Designing a minibinder for a PilZ domain-containing protein

The starting design is a 94-residue helical minibinder that lays its second and third helices across strands and loops of the target, a PilZ domain-containing protein from Oligoflexales. The structures and binding effects described here may be plausible, but all are computed, not measured.

Target: MGAKEDKSPRNYFRLEYPNEVRPRIFIDKNSYPVINLCEGGVKFAIDPRKDDVEAERVHEAVIVFHNSDQTEVIGKVIRSEKDSVVLKLSEGVPLQQIMAEQRFLLNKYGTLRRPLEEK

Starting design: MSIKEFYSKYKSEKAKRIYKGFEISINAAKYLFKNNPDKDEETVTKMLIKSFKRYVKKLRKYHKVSEEDMKKALKGGVKEFKKEIKKIEKELKQ

A model of the two together, with the target as the first chain:
């Protein structure tokens, strides 16, 4: 069973961010650095000792990008890892914004980046 | 009316989501102001208002709060935002 959205794989390609240009996602009274992002999903870093993003609850959030653009999203936690949380977005990031972010990363770094994990 | 006062007045889950969203937008706007010294208060306030309007539009299926109450919350939130910005400016000049 494929994805239920538009059935287009290109609408879900995922941008991996270097630390220095990570967008921030604002949820409730907190903000978190965005690790990766696509139209329908966002992964963000948390501090497991003090952060608790409630699973099975709909979260409203604002993502602020490097260029100060803002995107308002609505989603639900679908994965909680030790140091990160993944939201599936029912109201997500417009494709135009994803493509603008891709162009920004390519222009600044010359290539698209993998997740910032030890190599 | 402040965002907190409106929130306490309207205890429905949908009203909570509207005002939580505005509080989130205010926090994002303060972050933008602090991290973008070339942007003035007026510019960031316009971004806040634009973002909040988009947020409400996206929450439309959950929205039970009247247009008048949304306008009051926005006005109170902008007032609280300007107070916070003045405080930050004063702290930076010490």
């Amino acid at each position: 069973m494929g994805a239920k959205e538009d059935k287009s794989p290109r609408n879900y390609f995922r941008l991996e961010y270097p630390n220095e240009v990570r967008p921030r996602i604002f949820i409730d009274k907190n903000s978190y650095p965005v690790i990766n992002l696509c139209e329908g999903g966002v992964k963000f870093a948390i501090d497991p000792r003090k952060d608790d993003v409630e699973a099975e609850r709909v979260h409203e959030a604002v993502i602020v990008f490097h260029n100060s653009d803002q995107t308002e999203v609505i989603g639900k936690v679908i994965r909680s890892e030790k140091d990160s949380v993944v939201l599936k977005l029912s109201e997500g990031v417009p494709l135009q914004q994803i493509m603008a972010e891709q162009r920004f990363l390519l222009n600044k770094y010359g290539t698209l980046r993998r997740p910032l994990e030890e190599k | 009316m402040s965002i907190k006062e409106f929130y306490s007045k309207y205890k429905s889950e949908k009203a909570k989501r509207i005002y939580k969203g505005f509080e989130i937008s205010i926090n994002a706007a303060k972050y933008l102001f602090k991290n973008n010294p070339d942007k003035d208060e007026e510019t960031v306030t316009k971004m806040l208002i634009k973002s909040f309007k988009r947020y409400v539009k996206k929450l439309r299926k959950y929205h039970k709060v009247s247009e008048e109450d949304m306008k009051k919350a926005l006005k109170g939130g902008v007032k609280e935002f300007k107070k916070e910005i003045k405080k930050i400016e004063k702290e930076l000049k010490q």

Helix 2 sets Ile24, Ala28, Tyr31 and Leu32 against a patch including the target's Phe26, Val62 and Val64. Helix 3 brings Ser51, Arg54, Tyr55 and Lys58 around the target's Glu72. Each variant is made from the current lead, initially this design, and compared with it. Residues are the binder's unless identified as the target's.

The first variant changes Lys20 to Gln, Asn27 to Leu and Arg54 to Glu. Lys20 and Arg54 form salt bridges with target Asp28 and Glu72 respectively, while Asn27 grazes target Phe26. Does this weaken or strengthen the association?

Result: Predicted to weaken it. Leu27 packs against target Phe26 and Lys29, but both bridges disappear and Glu54 puts negative charge beside target Glu72, which may outweigh the added packing.

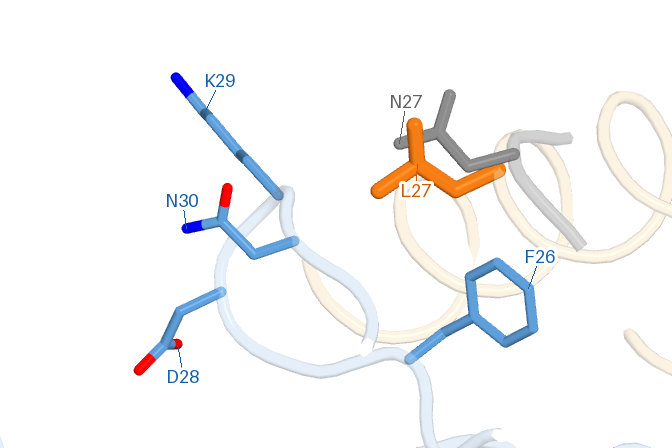
Asn27 to Leu near target Phe26, Asp28 and Lys29, with the old side chain gray, the new one orange and target residues blue. Each close-up shows one of several predicted models, with close polar atoms joined by dashes; the text goes by what most predictions agree on, which may be fewer bonds.

Tyr55, resting on target Glu60 and Glu72, changes to Glu. What is your estimate: stronger, weaker or preserved binding?

Result: Weaker, by this estimate. Glu55 keeps only the contact with target Glu72, and the two acids probably repel.

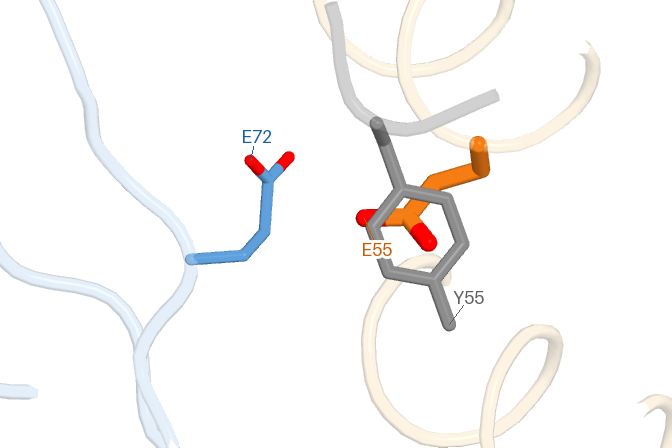
Tyr55 to Glu beside target Glu72, with the old binder laid onto the new pose.

Next come Lys20 to His, Met47 to Phe and Arg54 to Lys. Met47 lies against target Ser68, and the other two make the bridges described above. Is this beneficial, detrimental or neutral?

Result: Detrimental, as modelled. His20 hydrogen-bonds to target Asp28 and Phe47 spreads over target Ser68 to Gln70, but neither salt bridge survives. No single change can be blamed.

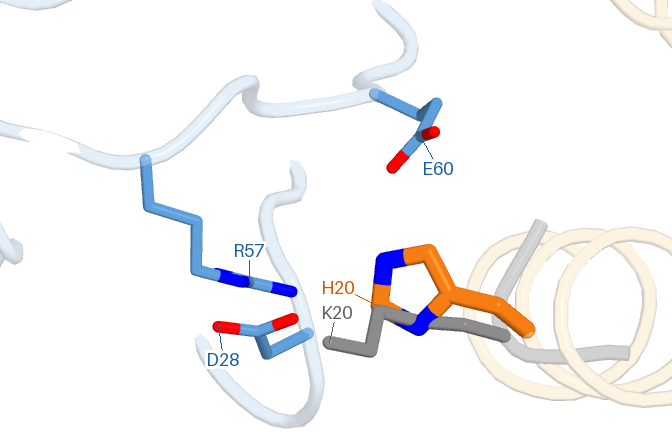
Lys20 to His near target Asp28, Arg57 and Glu60.

Leu32, which contacts target Val64, Ser68 and Gln70, changes to Ile. Does the association weaken or strengthen?

Result: It is predicted to strengthen, and this becomes the current lead. Ile32 touches the same residues, so its contacts do not explain the gain; its branching may simply fit better.

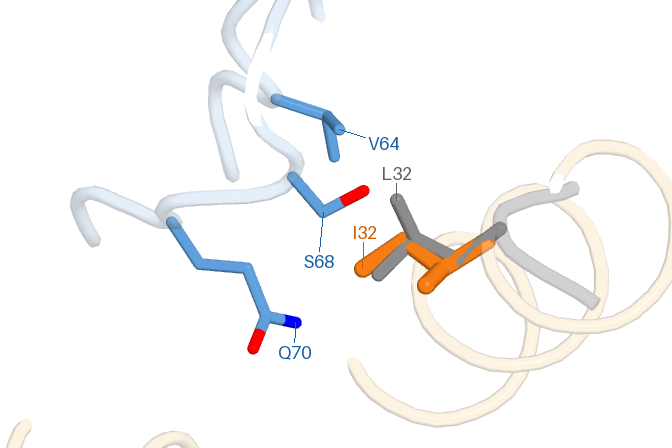
Leu32 to Ile beside target Val64, Ser68 and Gln70.

This variant changes Lys20 to Phe, Ala28 to Phe and Lys58 to Met. Lys20 pairs with target Asp28, Ala28 sits against target Phe26 and Val62, and Lys58 hydrogen-bonds to the backbone of target Glu72. Would you expect stronger, weaker or preserved binding?

Result: Much weaker, by this estimate, and the binder cannot be placed reliably. A ring may not fit where alanine sat, though losing two lysines could also matter.

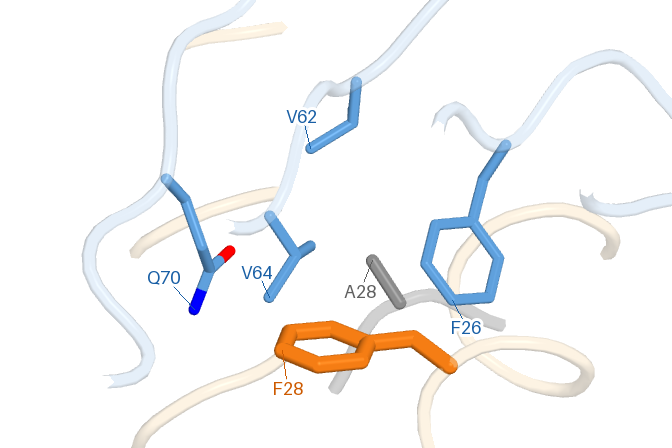
Ala28 to Phe near target Phe26, Val62, Val64 and Gln70.

Now Lys20 changes to Met, Asn27 to His and Tyr62 to Glu. Lys20 bridges to target Asp28, Asn27 rests on target Phe26, and Tyr62 contacts target Ile74, Ser90 and Glu91. Which label fits: beneficial, detrimental or neutral?

Result: Strongly detrimental in the prediction. Met20 only brushes target Asp28, His27 shifts to target Lys29, and Glu62 finds no stable partner. Lys61 also loses its bridge to target Glu91, so the cost is plausibly shared.

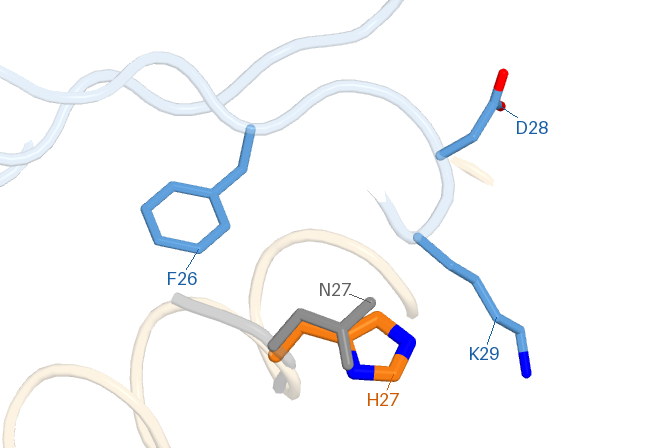
Asn27 to His near target Phe26, Asp28 and Lys29.

Consider Tyr31 to Glu, Lys61 to Gln and Tyr62 to Trp. Tyr31 covers target Arg24, Phe26 and Val64, Lys61 pairs with target Glu91, and Tyr62 lies on target Ile74 and Glu91. Do these weaken or strengthen the association?

Result: Predicted to weaken it. Trp62 reaches more of the target, but Glu31 leaves target Val64 and Gln61 disengages. The larger ring apparently cannot compensate.

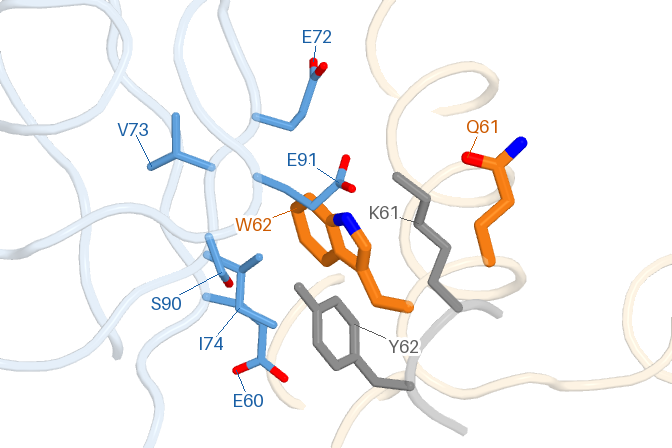
Tyr62 to Trp and Lys61 to Gln near target Glu60, Glu72, Ile74 and Glu91.

Ala29, just skimming target Gln70, changes to Leu. What is your best estimate of the effect on binding?

Result: Weaker, by this estimate. Leu29 gains no contact, and Met47 comes off target Ser68. The added bulk may disturb the helices, but the cause is unclear.

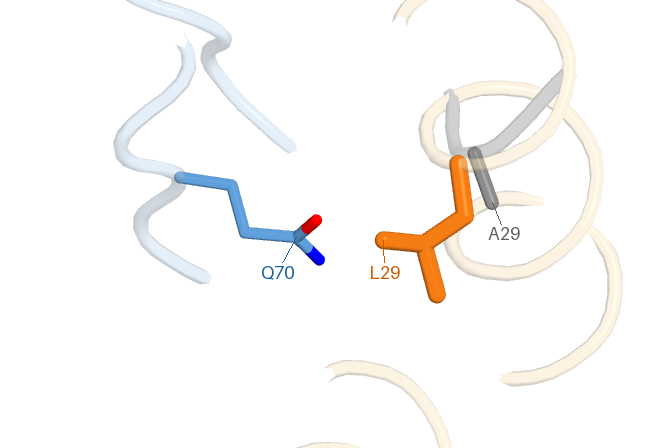
Ala29 to Leu near target Gln70.

Another variant changes Ser25 to Leu, His63 to Tyr and Val65 to Ile. Ser25 grazes target Val62; the others have no stable partner. Beneficial, detrimental or neutral?

Result: Beneficial, as modelled, and all three enter the current lead. Leu25 packs on target Val62, Tyr63 hydrogen-bonds to target Glu60, and Ile65 makes no lasting contact. Lys20 also gains a bridge to target Glu60. Any of these could contribute.

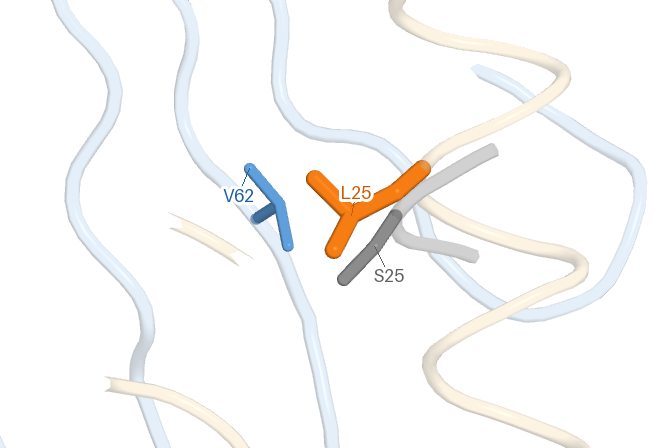
Ser25 to Leu beside target Val62.

Tyr55, still against target Glu60 and Glu72, changes to Leu. Does the association weaken or strengthen?

Result: Neither, in the prediction, so the current lead stays. Leu55 retains the contact with target Glu72, suggesting that a sizeable uncharged side chain suffices without a ring.

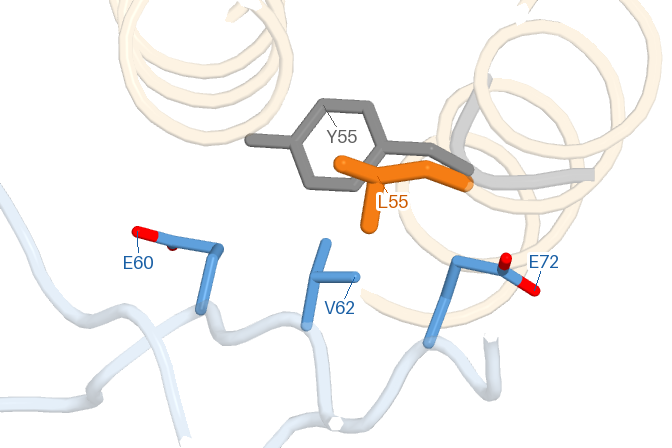
Tyr55 to Leu near target Glu60, Val62 and Glu72.

Take Tyr31 to Phe, Leu48 to Val and Tyr55 to Ser. Tyr31 covers target Arg24, Phe26 and Val64, Leu48 brushes target Gln70, and Tyr55 meets target Glu60 and Glu72. Would you estimate stronger, weaker or preserved binding?

Result: Much weaker, by this estimate. Phe31 and Val48 keep their predecessors' contacts, while Ser55 touches only target Glu72. Shrinking positions 48 and 55 may leave gaps, though the contacts hardly explain so large a drop.

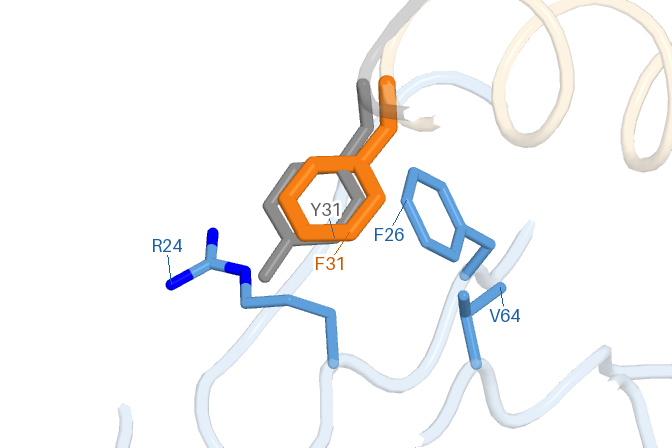
Tyr31 to Phe beside target Arg24, Phe26 and Val64.

Ile24, nestled against target Phe26, Asp28 and Val62, changes to Gln. Is that beneficial, detrimental or neutral?

Result: Predicted to be detrimental. Gln24 hydrogen-bonds to the backbone of target Glu60 but abandons target Phe26 and Val62. One polar bond seems a poor exchange for hydrophobic packing.

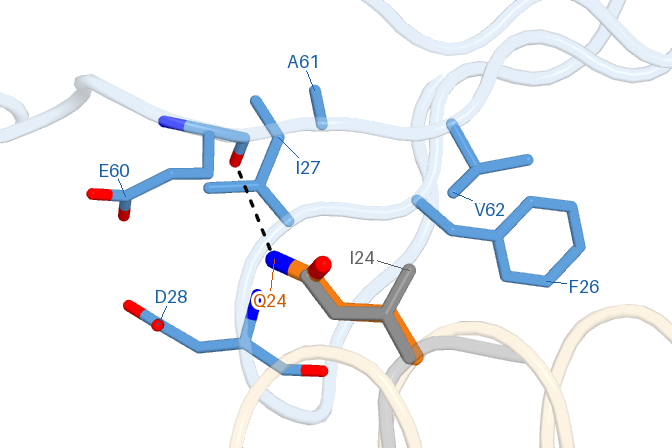
Ile24 to Gln near target Phe26, Asp28, Glu60 and Val62.

Here Ile32 changes to Val, Arg54 to Ala and Lys58 to His. Ile32 contacts target Val64 and Ser68, Arg54 bridges to target Glu72, and Lys58 hydrogen-bonds to the backbone of target Glu72 and Gly92. Does this weaken or strengthen the association?

Result: Predicted to weaken it greatly. Val32 falls short of target Val64, Ala54 scarcely reaches target Glu72, and His58 packs without the backbone bonds. The shorter side chains probably loosen both helices' grip.

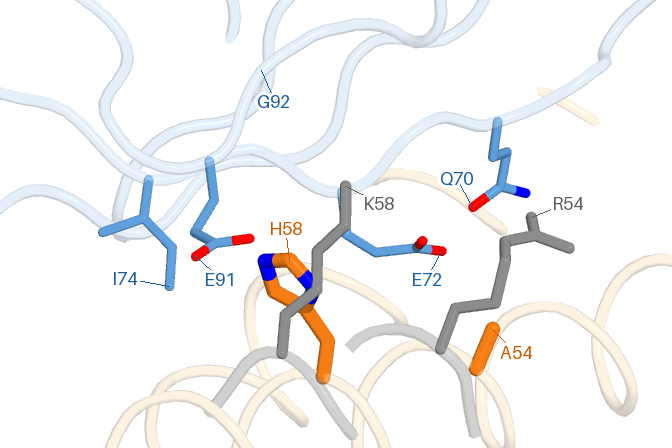
Lys58 to His and Arg54 to Ala near target Gln70, Glu72, Glu91 and Gly92.

Ser51, which touches target Gln70 and hydrogen-bonds to target Glu72, changes to Lys. Do you expect binding to strengthen, weaken or hold?

Result: It weakens sharply, by this estimate. Lys51 loses the hydrogen bond and forms no salt bridge, while Met47 and Arg54 lose packing. Lysine is probably too long for this site.

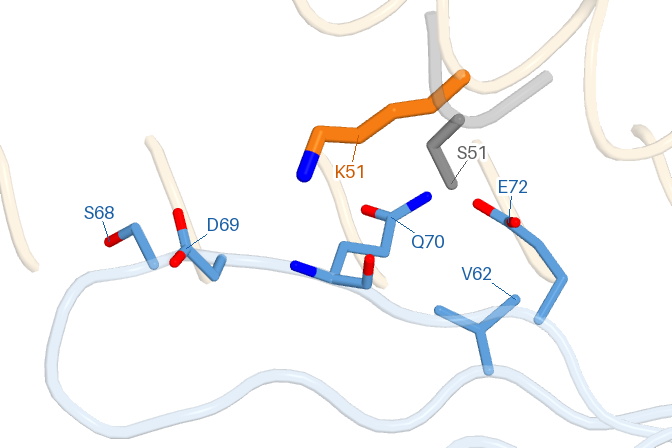
Ser51 to Lys near target Ser68, Gln70 and Glu72.

Arg54 bridges to target Glu72 and hydrogen-bonds to the backbone of target Gln70. Which label fits changing it to Asn: beneficial, detrimental or neutral?

Result: Neutral, as modelled, and not carried forward. Asn54 only grazes target Glu72. The bridge appears dispensable, so its loss alone is unlikely to explain the earlier setbacks.

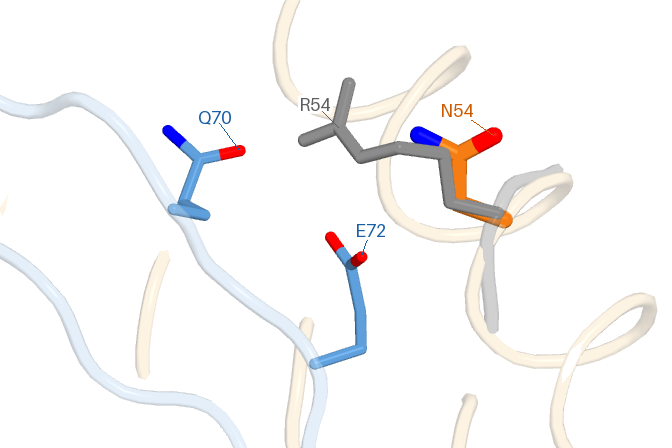
Arg54 to Asn near target Gln70 and Glu72.

This variant changes Tyr31 to Ala, Met47 to Thr and Tyr62 to Leu. Tyr31 covers target Arg24, Phe26 and Val64, Met47 meets target Ser68 and Gln70, and Tyr62 meets target Val58 and Ile74. Does the association weaken or strengthen?

Result: It is predicted to weaken greatly. Ala31 keeps only target Phe26, Leu62 only target Ile74, and Thr47 merely brushes target Gln70. The combined loss of packing is the likely cause.

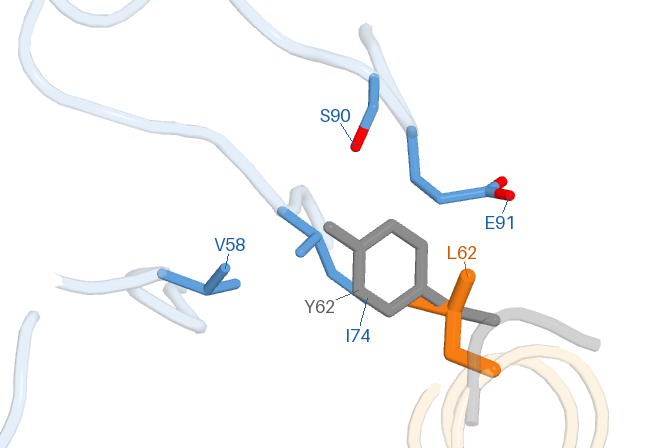
Tyr62 to Leu near target Val58, Ile74, Ser90 and Glu91.

Met47, against target Ser68 and Gln70, changes to Asp. Would you estimate stronger, weaker or preserved binding?

Result: Preserved, by this estimate, and the current lead stays. Asp47 hardly reaches target Gln70, suggesting that methionine's packing here adds little.

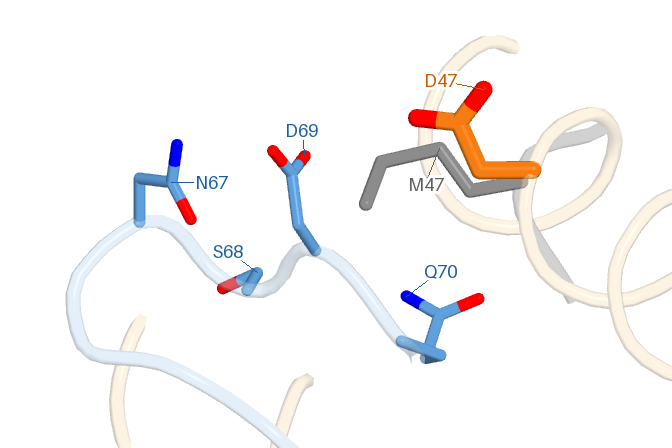
Met47 to Asp near target Asn67, Ser68, Asp69 and Gln70.

Leu25, resting on target Val62, changes to Asn. Beneficial, detrimental or neutral?

Result: Neutral in the prediction, and not kept. Asn25 only skims target Val62, hinting that the earlier three-change gain owes little to leucine's packing.

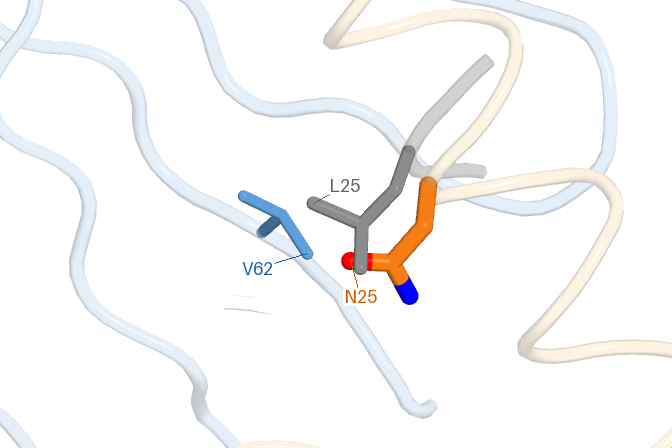
Leu25 to Asn beside target Val62.

The best design carries Ser25 to Leu, Leu32 to Ile, His63 to Tyr and Val65 to Ile. Its modelled interface is confident, and it is predicted to bind far better than the start.

Final design: MSIKEFYSKYKSEKAKRIYKGFEILINAAKYIFKNNPDKDEETVTKMLIKSFKRYVKKLRKYYKISEEDMKKALKGGVKEFKKEIKKIEKELKQ

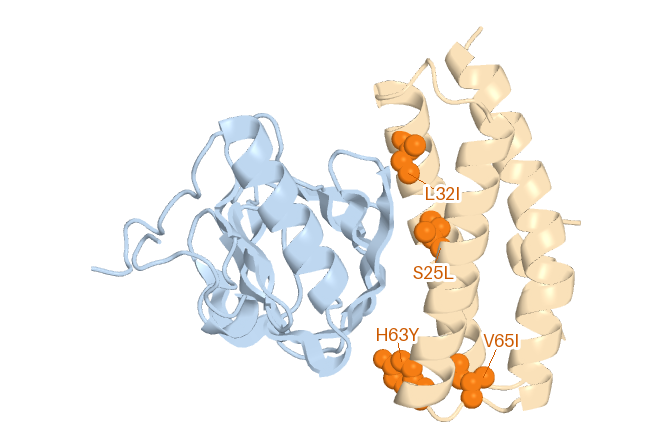
The final complex, with the target pale blue, the binder pale orange and side chains that differ from the start as orange spheres.

For this target, the predictions favor hydrophobic Ile24 against target Phe26 and Val62, and Ile32 against target Val64. Around target Glu72, they favor a small hydrogen-bonding residue at binder position 51 and a sizeable uncharged one, Tyr or Leu, at 55. Evidence from combined changes, and so less certain, supports small Ala28, tyrosines at 31, 62 and 63, and lysines at 20, 58 and 61 facing the target's acids and backbone. Binder positions 25, 47 and 54 each tolerate a smaller polar residue. The predictions argue against glutamine at 24, added bulk at 29, lysine at 51 and an acid at 55.